Antibody Fv variants against a putative glutaredoxin

The target was a putative glutaredoxin from Peptoniphilus, with the sequence: MIRLYETPLCPDCIEAKKELREKNIPYEDINITETIGNLKEFMKLRDEHPAFDSVKEKGQIGVPAFIKEDGTVAFSVEEL

The starting Fv, with its heavy chain (HC) and light chain (LC) each numbered sequentially, was: VH: QITLKESGPTLVKPTQTLTLTCTVSGFSLTDKAVHWIRQPPGKALEWLGVIWVSGDTKYNAAFMSRLTITKDNSKNQVVLTMNNMDPVDTATYYCARRITGSSALPYWGQGTLVTVSS VL: DIQMTQSPSSLSASVGDRVTITCKASQDISYKLAWYQQKPGKAPKLLIYDANTRATGVPDRFSGSGYGTDFTFTISSLQPEDIATYFCQQKRRPPYTFGQGTKLEIK

This is the structural model for those sequences.
Amino acid sequence: MIRLYETPLCPDCIEAKKELREKNIPYEDINITETIGNLKEFMKLRDEHPAFDSVKEKGQIGVPAFIKEDGTVAFSVEEL
Amino acid sequence: QITLKESGPTLVKPTQTLTLTCTVSGFSLTDKAVHWIRQPPGKALEWLGVIWVSGDTKYNAAFMSRLTITKDNSKNQVVLTMNNMDPVDTATYYCARRITGSSALPYWGQGTLVTVSS
Amino acid sequence: DIQMTQSPSSLSASVGDRVTITCKASQDISYKLAWYQQKPGKAPKLLIYDANTRATGVPDRFSGSGYGTDFTFTISSLQPEDIATYFCQQKRRPPYTFGQGTKLEIK
């Protein structure tokens, strides 16, 4: 199952969840602005995973972020 | 070096089915989605659709009833099929690929002009 | 669908001039807008993405700004090689629609 790090404060995240539902793609939702625990989990991932290097260079938060079952990271529904 | 190249017929008669192939190099279709865009002569670009890494597709509703995009990852090919061609479908057809982390399209094929006429 | 309206449809300017092209979205697209340059017989070339970020290798004279529905593309000092048609594209949600284009000519 895909793990989605997202926030409802991000319009791109809202659109991504809409597209996943339209395609009936299951995912675990991790709202990074709901709890400090979720935010810490995301920050650790963002700090350690090489897929976020470009995101960090651009000063972007890096949501929506999709963690596939094989551990690879995508930043759009097109790359699922 | 990343490249995309469109190939297929340059002339199609009205009502016939168009099949175009986008052959990609320098990246894997297991890593990147491919978009199809067309441009009627002297007119605006029209987004047709996208095939995701997973093989899922999203189409422009204006073309959805007659448009199919498929791919073969092992052959590095993405195929556009458009049924019931009409003279208004005369256009240059492009395939394009996005950049990682952004929705922009920096990589385009050279395009192939398809003329639909009797 | 989100419609993109460009202004002007065509533009004539002199080398060294500041050129401004606008794009208006029919709905909020946040910063999800790209600008492309297209020369006759060629595929579009990406210049600006995410409203204000220059693509790799794009000269500093090209810039973009805007958020929401109103976007501006600027060439700070027009060069002879900038003769082209310029398009915006929204990337907020499919269908990823384009503006109708602005044909730029040199006087």
């Amino acid at each position: 199952m895909i793990r989605l790090y997202e926030t409802p404060l991000c319009p791109d995240c809202i659109e991504a969840k809409k597209e996943l539902r339209e395609k009936n793609i299951p995912y675990e939702d991790i709202n990074i602005t709901e709890t400090i625990g979720n935010l810490k989990e995301f920050m650790k991932l963002r700090d350690e995973h090489p897929a976020f290097d470009s995101v960090k260079e651009k000063g972007q938060i890096g949501v929506p972020a999709f963690i596939k079952e094989d551990g690879t990271v995508a930043f759009s529904v097109e790359e699922l | 070096q990343i490249t995309l190249k469109e190939s297929g017929p340059t002339l199609v008669k009205p009502t016939q089915t168009l099949t175009l192939t986008c052959t990609v190099s320098g990246f894997s279709l297991t890593d990147k989605a491919v978009h199809w865009i067309r441009q009627p002569p002297g007119k605006a670009l029209e987004w047709l659709g996208v095939i995701w890494v997973s093989g899922d597709t999203k189409y422009n509703a204006a073309f959805m009833s007659r448009l199919t995009i498929t791919k073969d990852n092992s052959k590095n090919q993405v195929v556009l099929t458009m049924n019931n061609m009409d003279p208004v479908d005369t256009a240059t057809y492009y395939c394009a690929r996005r950049i990682t982390g952004s929705s922009a399209l920096p990589y385009w094929g050279q395009g192939t002009l398809v003329t639909v006429s009797s | 669908d989100i419609q993109m309206t460009q202004s002007p449809s065509s533009l004539s300017a002199s080398v060294g001039d500041r050129v401004t092209i606008t794009c208006k979205a029919s709905q909020d697209i946040s910063y999800k807008l790209a600008w492309y340059q297209q020369k006759p017989g060629k595929a579009p070339k990406l210049l600006i993405y995410d409203a204000n970020t220059r693509a790799t290798g794009v000269p500093d004279r090209f810039s973009g700004s805007g958020y929401g529905t109103d976007f501006t593309f600027t060439i700070s000092s027009l060069q002879p090689e900038d003769i082209a048609t310029y398009f915006c594209q929204q990337k907020r949600r499919p269908p990823y629609t384009f503006g109708q284009g602005t044909k730029l000519e040199i006087k």

The effect of every replacement was judged by prediction, so structures and outcomes alike were computed rather than measured.

The first step was HC A33L, in CDR-H1, where the alanine rested against target E78. Computed binding went down sharply, and the starting design remained the running best. The variant could not be placed reliably on the target. A likely reason was that the space beside E78 held a methyl group but not a branched leucine.

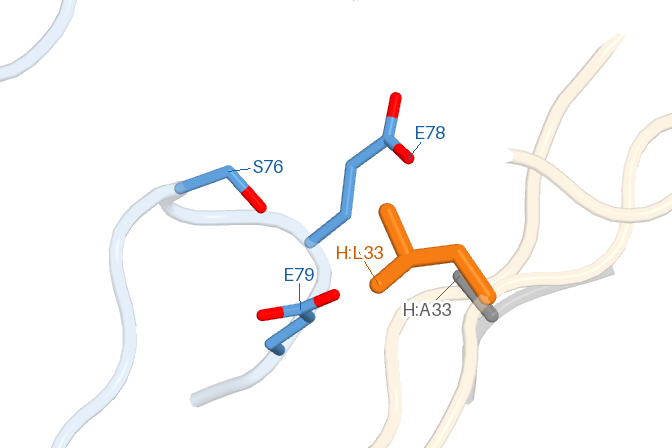
HC A33L is laid onto the earlier pose, with the old side chain in gray, the new one in orange and target S76, E78 and E79 in blue. These views use one predicted model apiece and draw its polar contacts as dashes; the text follows the consensus of the predictions, so the two can differ.

HC W52Y+S54T changed two residues of CDR-H2. The tryptophan lay against target K23, V77 and E78, and the serine shared a backbone hydrogen bond with target L80. The pair brought a large fall in computed binding and was dropped. No dependable model of the complex emerged, and this step alone could not divide the loss between the smaller ring and the branched threonine.

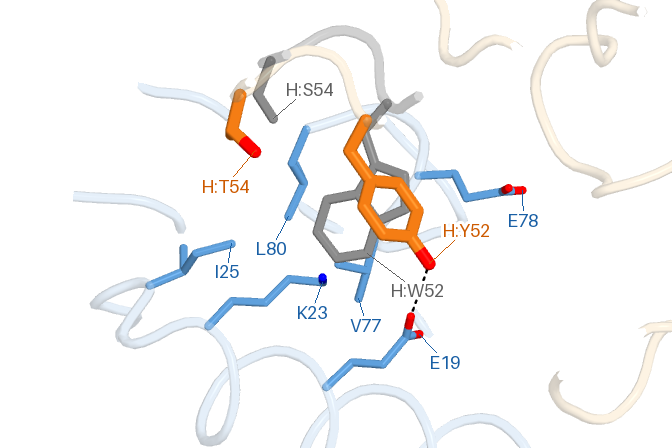
HC W52Y+S54T is shown with target E19, K23, I25, V77, E78 and L80.

HC G101F put an aromatic ring on a CDR-H3 glycine that had no lasting contact with the target. Computed binding stayed about level, and the glycine was retained. The phenylalanine reached target V55, Q60 and F75, while HC T100 met target F75 and LC Y31 met target P11. However, HC V53 drew away from target L80 and HC R98 lost its hydrogen bond to target S76, so gains and losses may have cancelled.

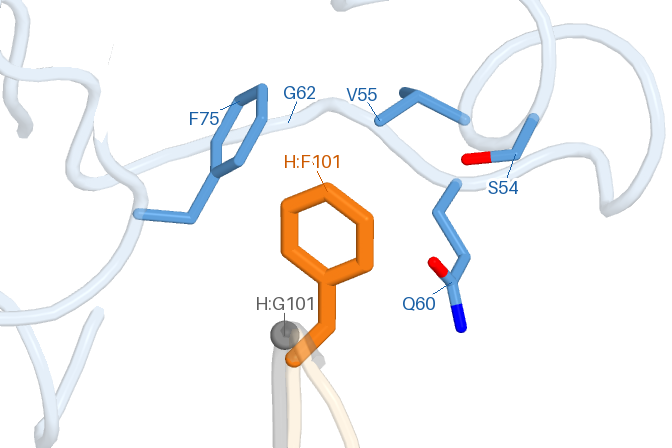
HC G101F is shown near target V55, Q60 and F75, with the old binder laid onto the new pose.

In CDR-L3, LC P94K replaced a proline that only grazed target E19. Computed binding went up, and the variant became the running best. The lysine formed salt bridges with target E19 and E78. LC Y31 and K32 also settled against target P11, although LC R93 left target E15. A long, positively charged side chain probably suited this spot because it could join two glutamates that lay far apart in sequence but close in space.

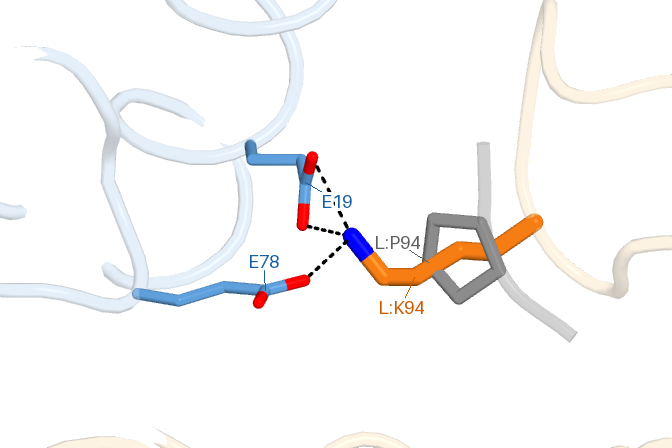
LC P94K is shown with target E19 and E78.

The next step, LC K94S, exchanged that bridging lysine for a small polar residue. This sent computed binding down, so the lysine stayed. Serine made neither salt bridge and merely brushed target E15, and new packing of HC W52 on target E19 did not make up the difference. Polarity without reach or charge appeared to be insufficient.

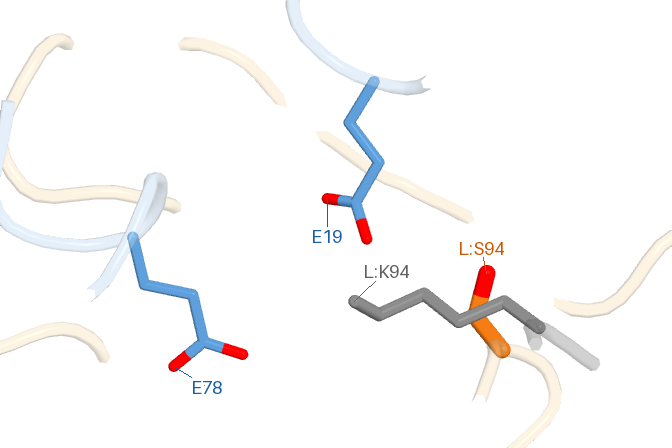
LC K94S is shown beside target E19 and E78.

LC K91H altered another CDR-L3 lysine, one with no stable target contact. Computed binding rose, and the histidine joined LC K94 in the running best. It made no stable contact either, and the only difference elsewhere was that HC D56 stopped leaning on target K23. The contacts did not explain the gain, though an indirect effect on the shape of this strongly basic loop was possible.

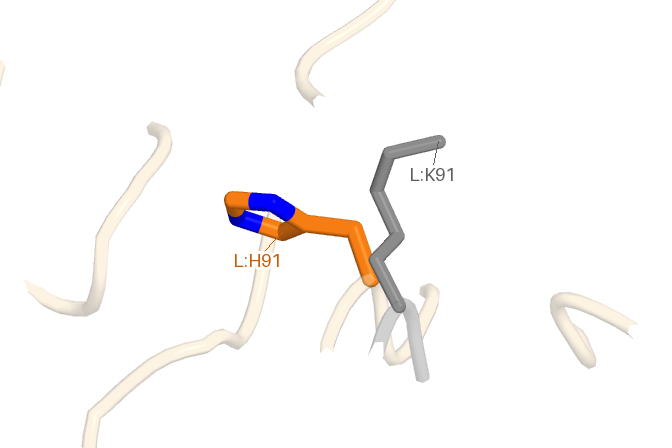
LC K91H is shown with no target residue near enough to be drawn.

LC R93N+K94Y removed two positive charges from the same loop. In the running best the arginine again lay against target E15, and the lysine bridged target E19 and E78. Computed binding dropped steeply, and neither replacement was kept. The asparagine scarcely reached E15, and the tyrosine offered E78 a hydrogen bond in place of the salt bridges, while several CDR-H2 contacts shifted. Lost charge pairing with an acidic surface was the likely cause, although the share of each replacement was unknown.

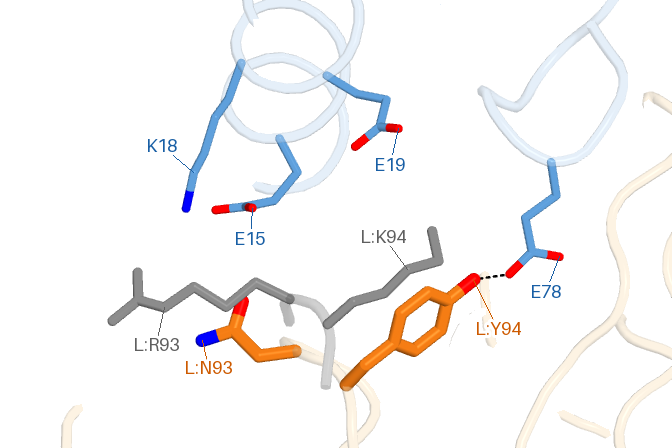
LC R93N+K94Y is shown with target E15, K18, E19 and E78.

HC S54T was then made alone, at the serine whose backbone bonded to that of target L80. Computed binding went down, leaving the running best unchanged. The threonine lost the hydrogen bond and kept only a faint contact with L80. Its added methyl group may have disturbed the backbone geometry that the bond required.

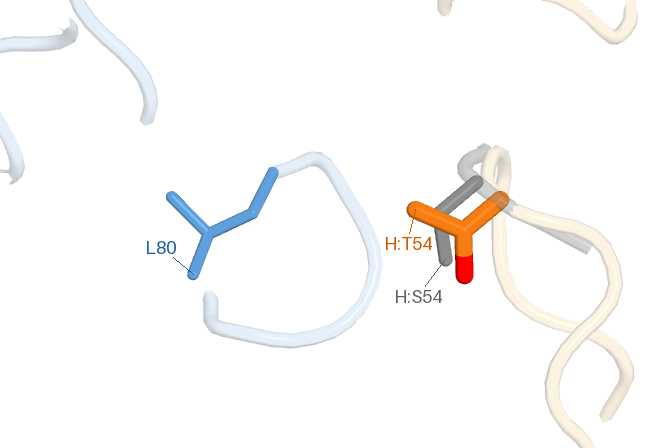
HC S54T is shown next to target L80.

HC V53K changed the neighbouring valine, which made a backbone hydrogen bond with target E78 and rested on target E79. The result was a large drop in computed binding, and the valine was kept. With no trustworthy placement of the variant, the reason was uncertain. Nearby glutamates might have seemed to invite a lysine, but valine favors an extended backbone and may have been better at holding the two main chains together.

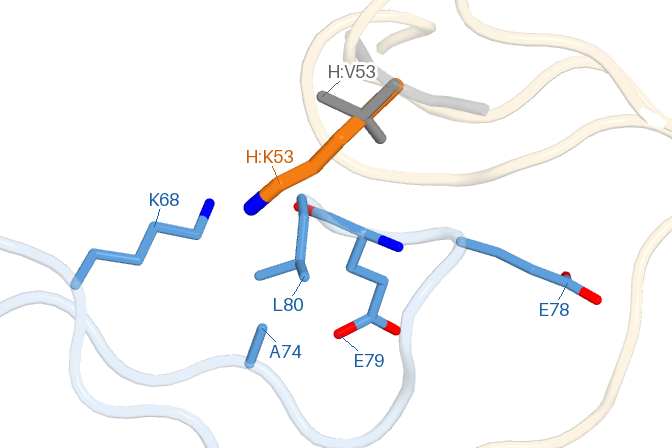
HC V53K is laid onto the earlier pose, near target K68, A74, E78, E79 and L80.

HC V53P placed a proline at the same valine, alongside target E78 and E79. Computed binding again fell far below that of the running best, and the replacement was discarded. The complex could not be modelled with confidence. Proline lacks an amide hydrogen and restricts the backbone, and either property could have prevented the pairing with E78.

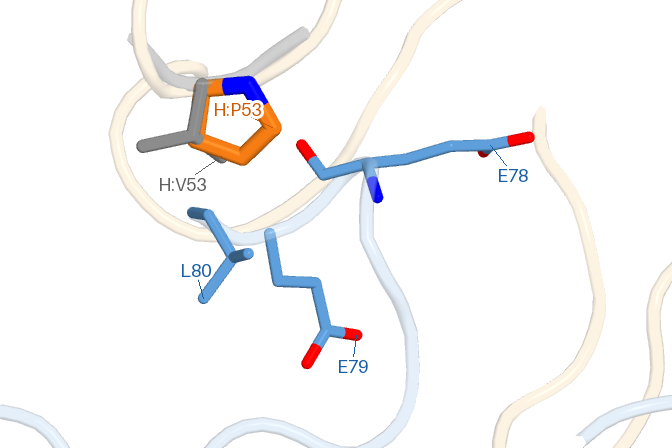
HC V53P is laid onto the earlier pose, beside target E78, E79 and L80.

HC W52K+G101V combined replacements in two loops. The tryptophan at this stage covered target K23, I25, V77 and E78, and the glycine lightly touched target Q60 and F75. Computed binding went down heavily, and both were set aside. The lysine formed a salt bridge with target E19 and still touched E78, but it sat near the like charge of K23 and no longer covered I25 or V77. The valine lay against target V55, Q60 and F75. Elsewhere, LC R93 gained a salt bridge, while HC K58 and R98 lost theirs to target E22 and E78, respectively. Loss of the ring and repulsion from K23 were plausible causes, but the valine's part was not isolated.

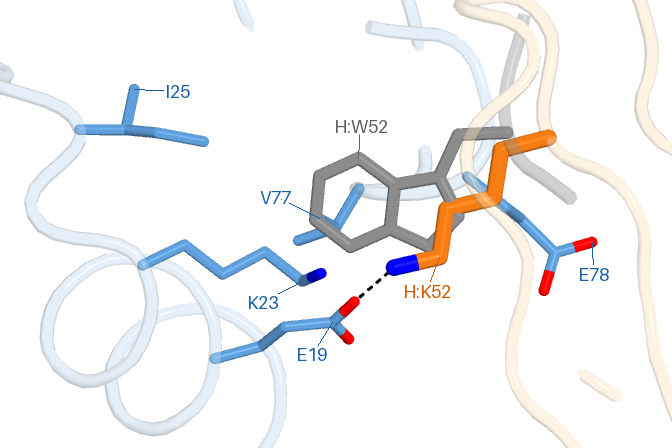
HC W52K is shown with target E19, K23, I25, V77 and E78.

HC S54L returned to the serine that paired with the backbone of target L80. Computed binding declined, and the serine stayed. Leucine packed against L80, but the hydrogen bond was gone. As with threonine, a larger side chain seemed to unsettle the backbone, and hydrophobic contact did not repay the cost.

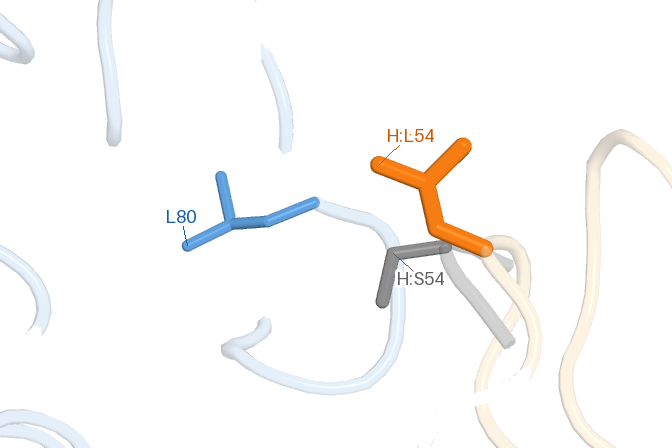
HC S54L is shown beside target L80.

LC K94I put a hydrophobic residue in place of the lysine that linked target E19 and E78. A steep fall in computed binding followed, and the running best stood. No reliable arrangement of the complex was found. Isoleucine presumably left both carboxylates without a countercharge at this position and could not offer even a hydrogen bond from its side chain.

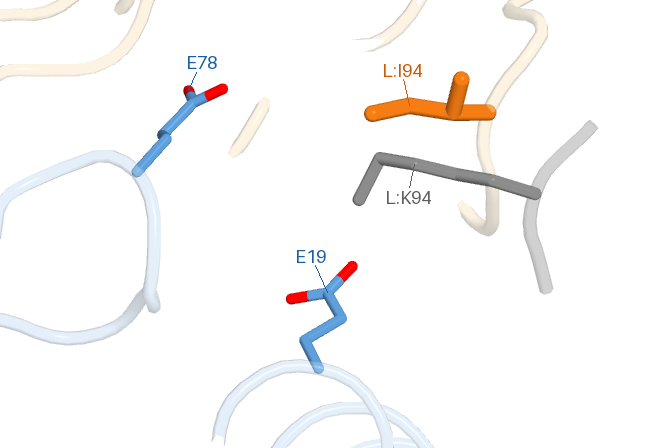
LC K94I is shown with target E19 and E78.

In CDR-L1, LC Y31Q replaced a tyrosine that lay on target P11. Computed binding was essentially unchanged, and the replacement was not adopted. The glutamine only skimmed P11, and LC K32 also lost its packing there, which suggested that these contacts contributed little.

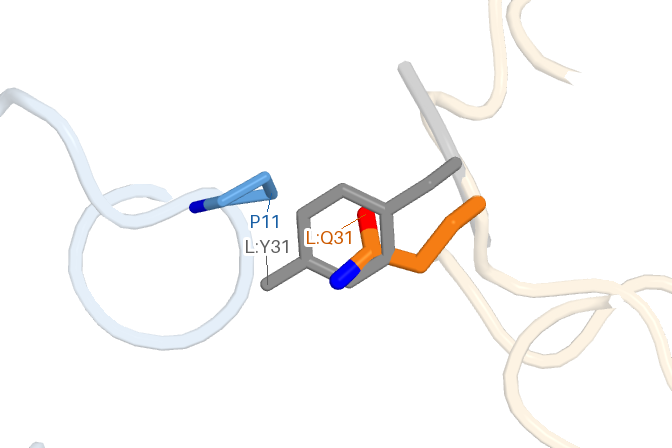
LC Y31Q is shown next to target P11.

HC R98F changed a CDR-H3 arginine that, in the running best, formed a salt bridge with target E78. Computed binding went down, so the arginine was retained. Phenylalanine still lay against E78, but the salt bridge was lost, as was the contact of LC S30 with target P11. The glutamate apparently gained more from an opposite charge than from a nonpolar cover.

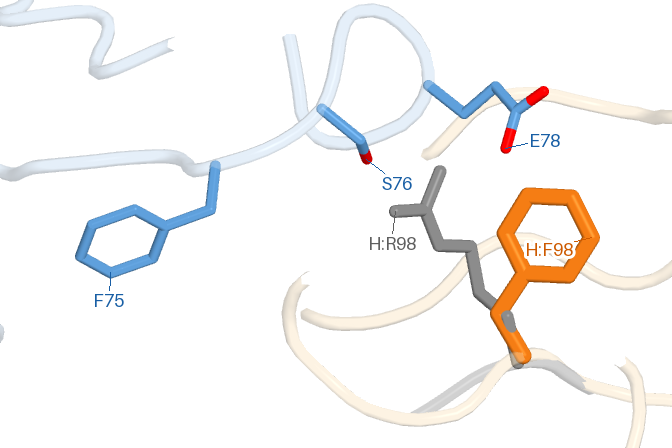
HC R98F is shown with target F75, S76 and E78.

LC Y31F removed just the hydroxyl group from the tyrosine resting on target P11. Computed binding held steady, and the tyrosine remained. The phenylalanine ring met P11 in the same way and no other contact changed, so the hydroxyl appeared dispensable.

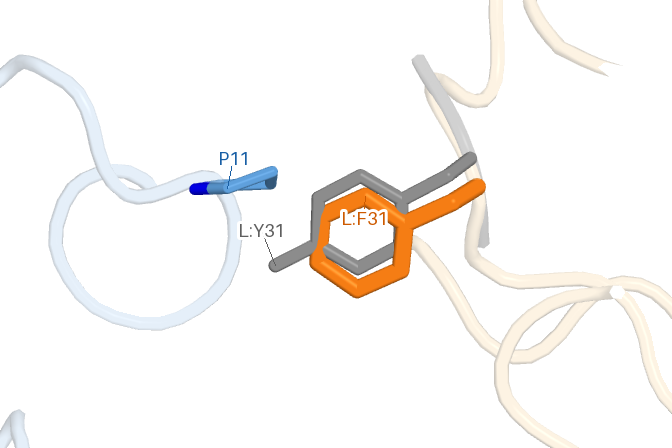
LC Y31F is shown beside target P11.

HC W52Y+I99A replaced the tryptophan over target K23, I25, V77 and E78, together with a CDR-H3 isoleucine that hardly reached target K58. Computed binding went up, and both replacements entered the running best. The tyrosine kept the contacts with K23, V77 and E78, gave up I25, and added packing and a hydrogen bond to target E19. The alanine stayed at the fringe of target K58. Salt bridges formed from HC D56 to target K23 and from LC R93 to target E15, whereas HC T57 lost its hydrogen bond to K23 and HC K58 its salt bridge to target E22. A ring with a polar tip plausibly suited this mixed surface. Yet the tyrosine was never tried alone and had fared badly with HC S54T in the starting design, so the gain could be credited only to the pair.

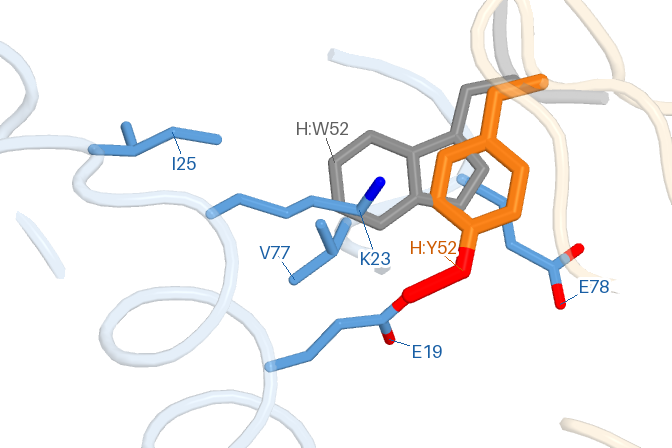
HC W52Y is shown with target E19, K23, I25, V77 and E78.

HC A33N + LC Y49N changed the alanine beside target E78 and a framework tyrosine in marginal contact with target Q60. Computed binding sank far, and the pair was not carried forward. The variant had no well-defined position on the target. Crowding at HC position 33 would agree with the earlier leucine result, though an effect of the framework replacement could not be excluded.

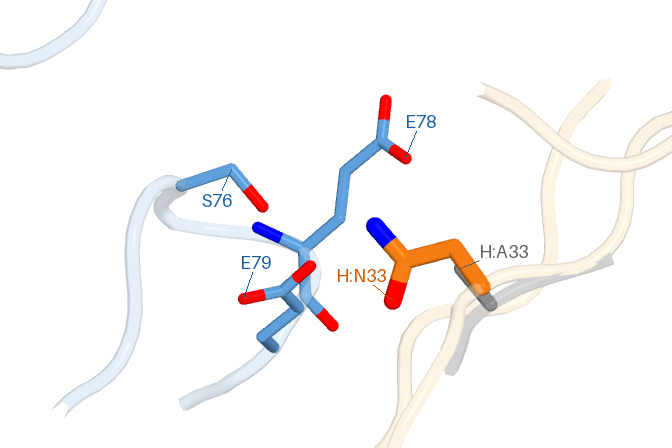
HC A33N is laid onto the earlier pose, near target S76, E78 and E79.

The best design overall carried HC W52Y+I99A and LC K91H+P94K. Its computed binding was far above that of the start, and its interface was predicted with confidence. Its sequence was: VH: QITLKESGPTLVKPTQTLTLTCTVSGFSLTDKAVHWIRQPPGKALEWLGVIYVSGDTKYNAAFMSRLTITKDNSKNQVVLTMNNMDPVDTATYYCARRATGSSALPYWGQGTLVTVSS VL: DIQMTQSPSSLSASVGDRVTITCKASQDISYKLAWYQQKPGKAPKLLIYDANTRATGVPDRFSGSGYGTDFTFTISSLQPEDIATYFCQQHRRKPYTFGQGTKLEIK

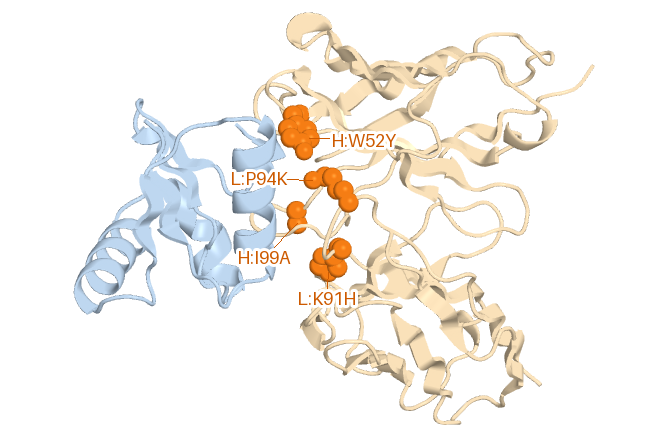
The whole final complex is shown with the target in pale blue, the binder in pale orange and the side chains that differ from the start as orange spheres.

Taken together, the predictions favored a binder that met the target's acidic residues with well-placed positive charges. Target E78 was the centre of the site, held by salt bridges from LC K94 and HC R98, a hydrogen bond from HC H35, backbone pairing with HC V53 and the small side chain of HC A33. LC K94 also reached target E19. Around them, LC R92 and R93 paired with target E15, LC K32 with target D12 and HC K32 with target E79, while the acidic HC D56 answered target K23.

At HC position 52 the predictions favored an aromatic ring, with tyrosine doing best when accompanied by alanine at HC position 99. They also preferred serine at HC position 54 and, for reasons the contacts did not reveal, histidine over lysine at LC position 91. They disfavored uncharged residues at LC position 94 or HC position 98, added bulk at HC positions 33 and 54, and lysine or proline at HC position 53. Extra packing from HC position 101 and changes at LC position 31 made little difference to computed binding on their own.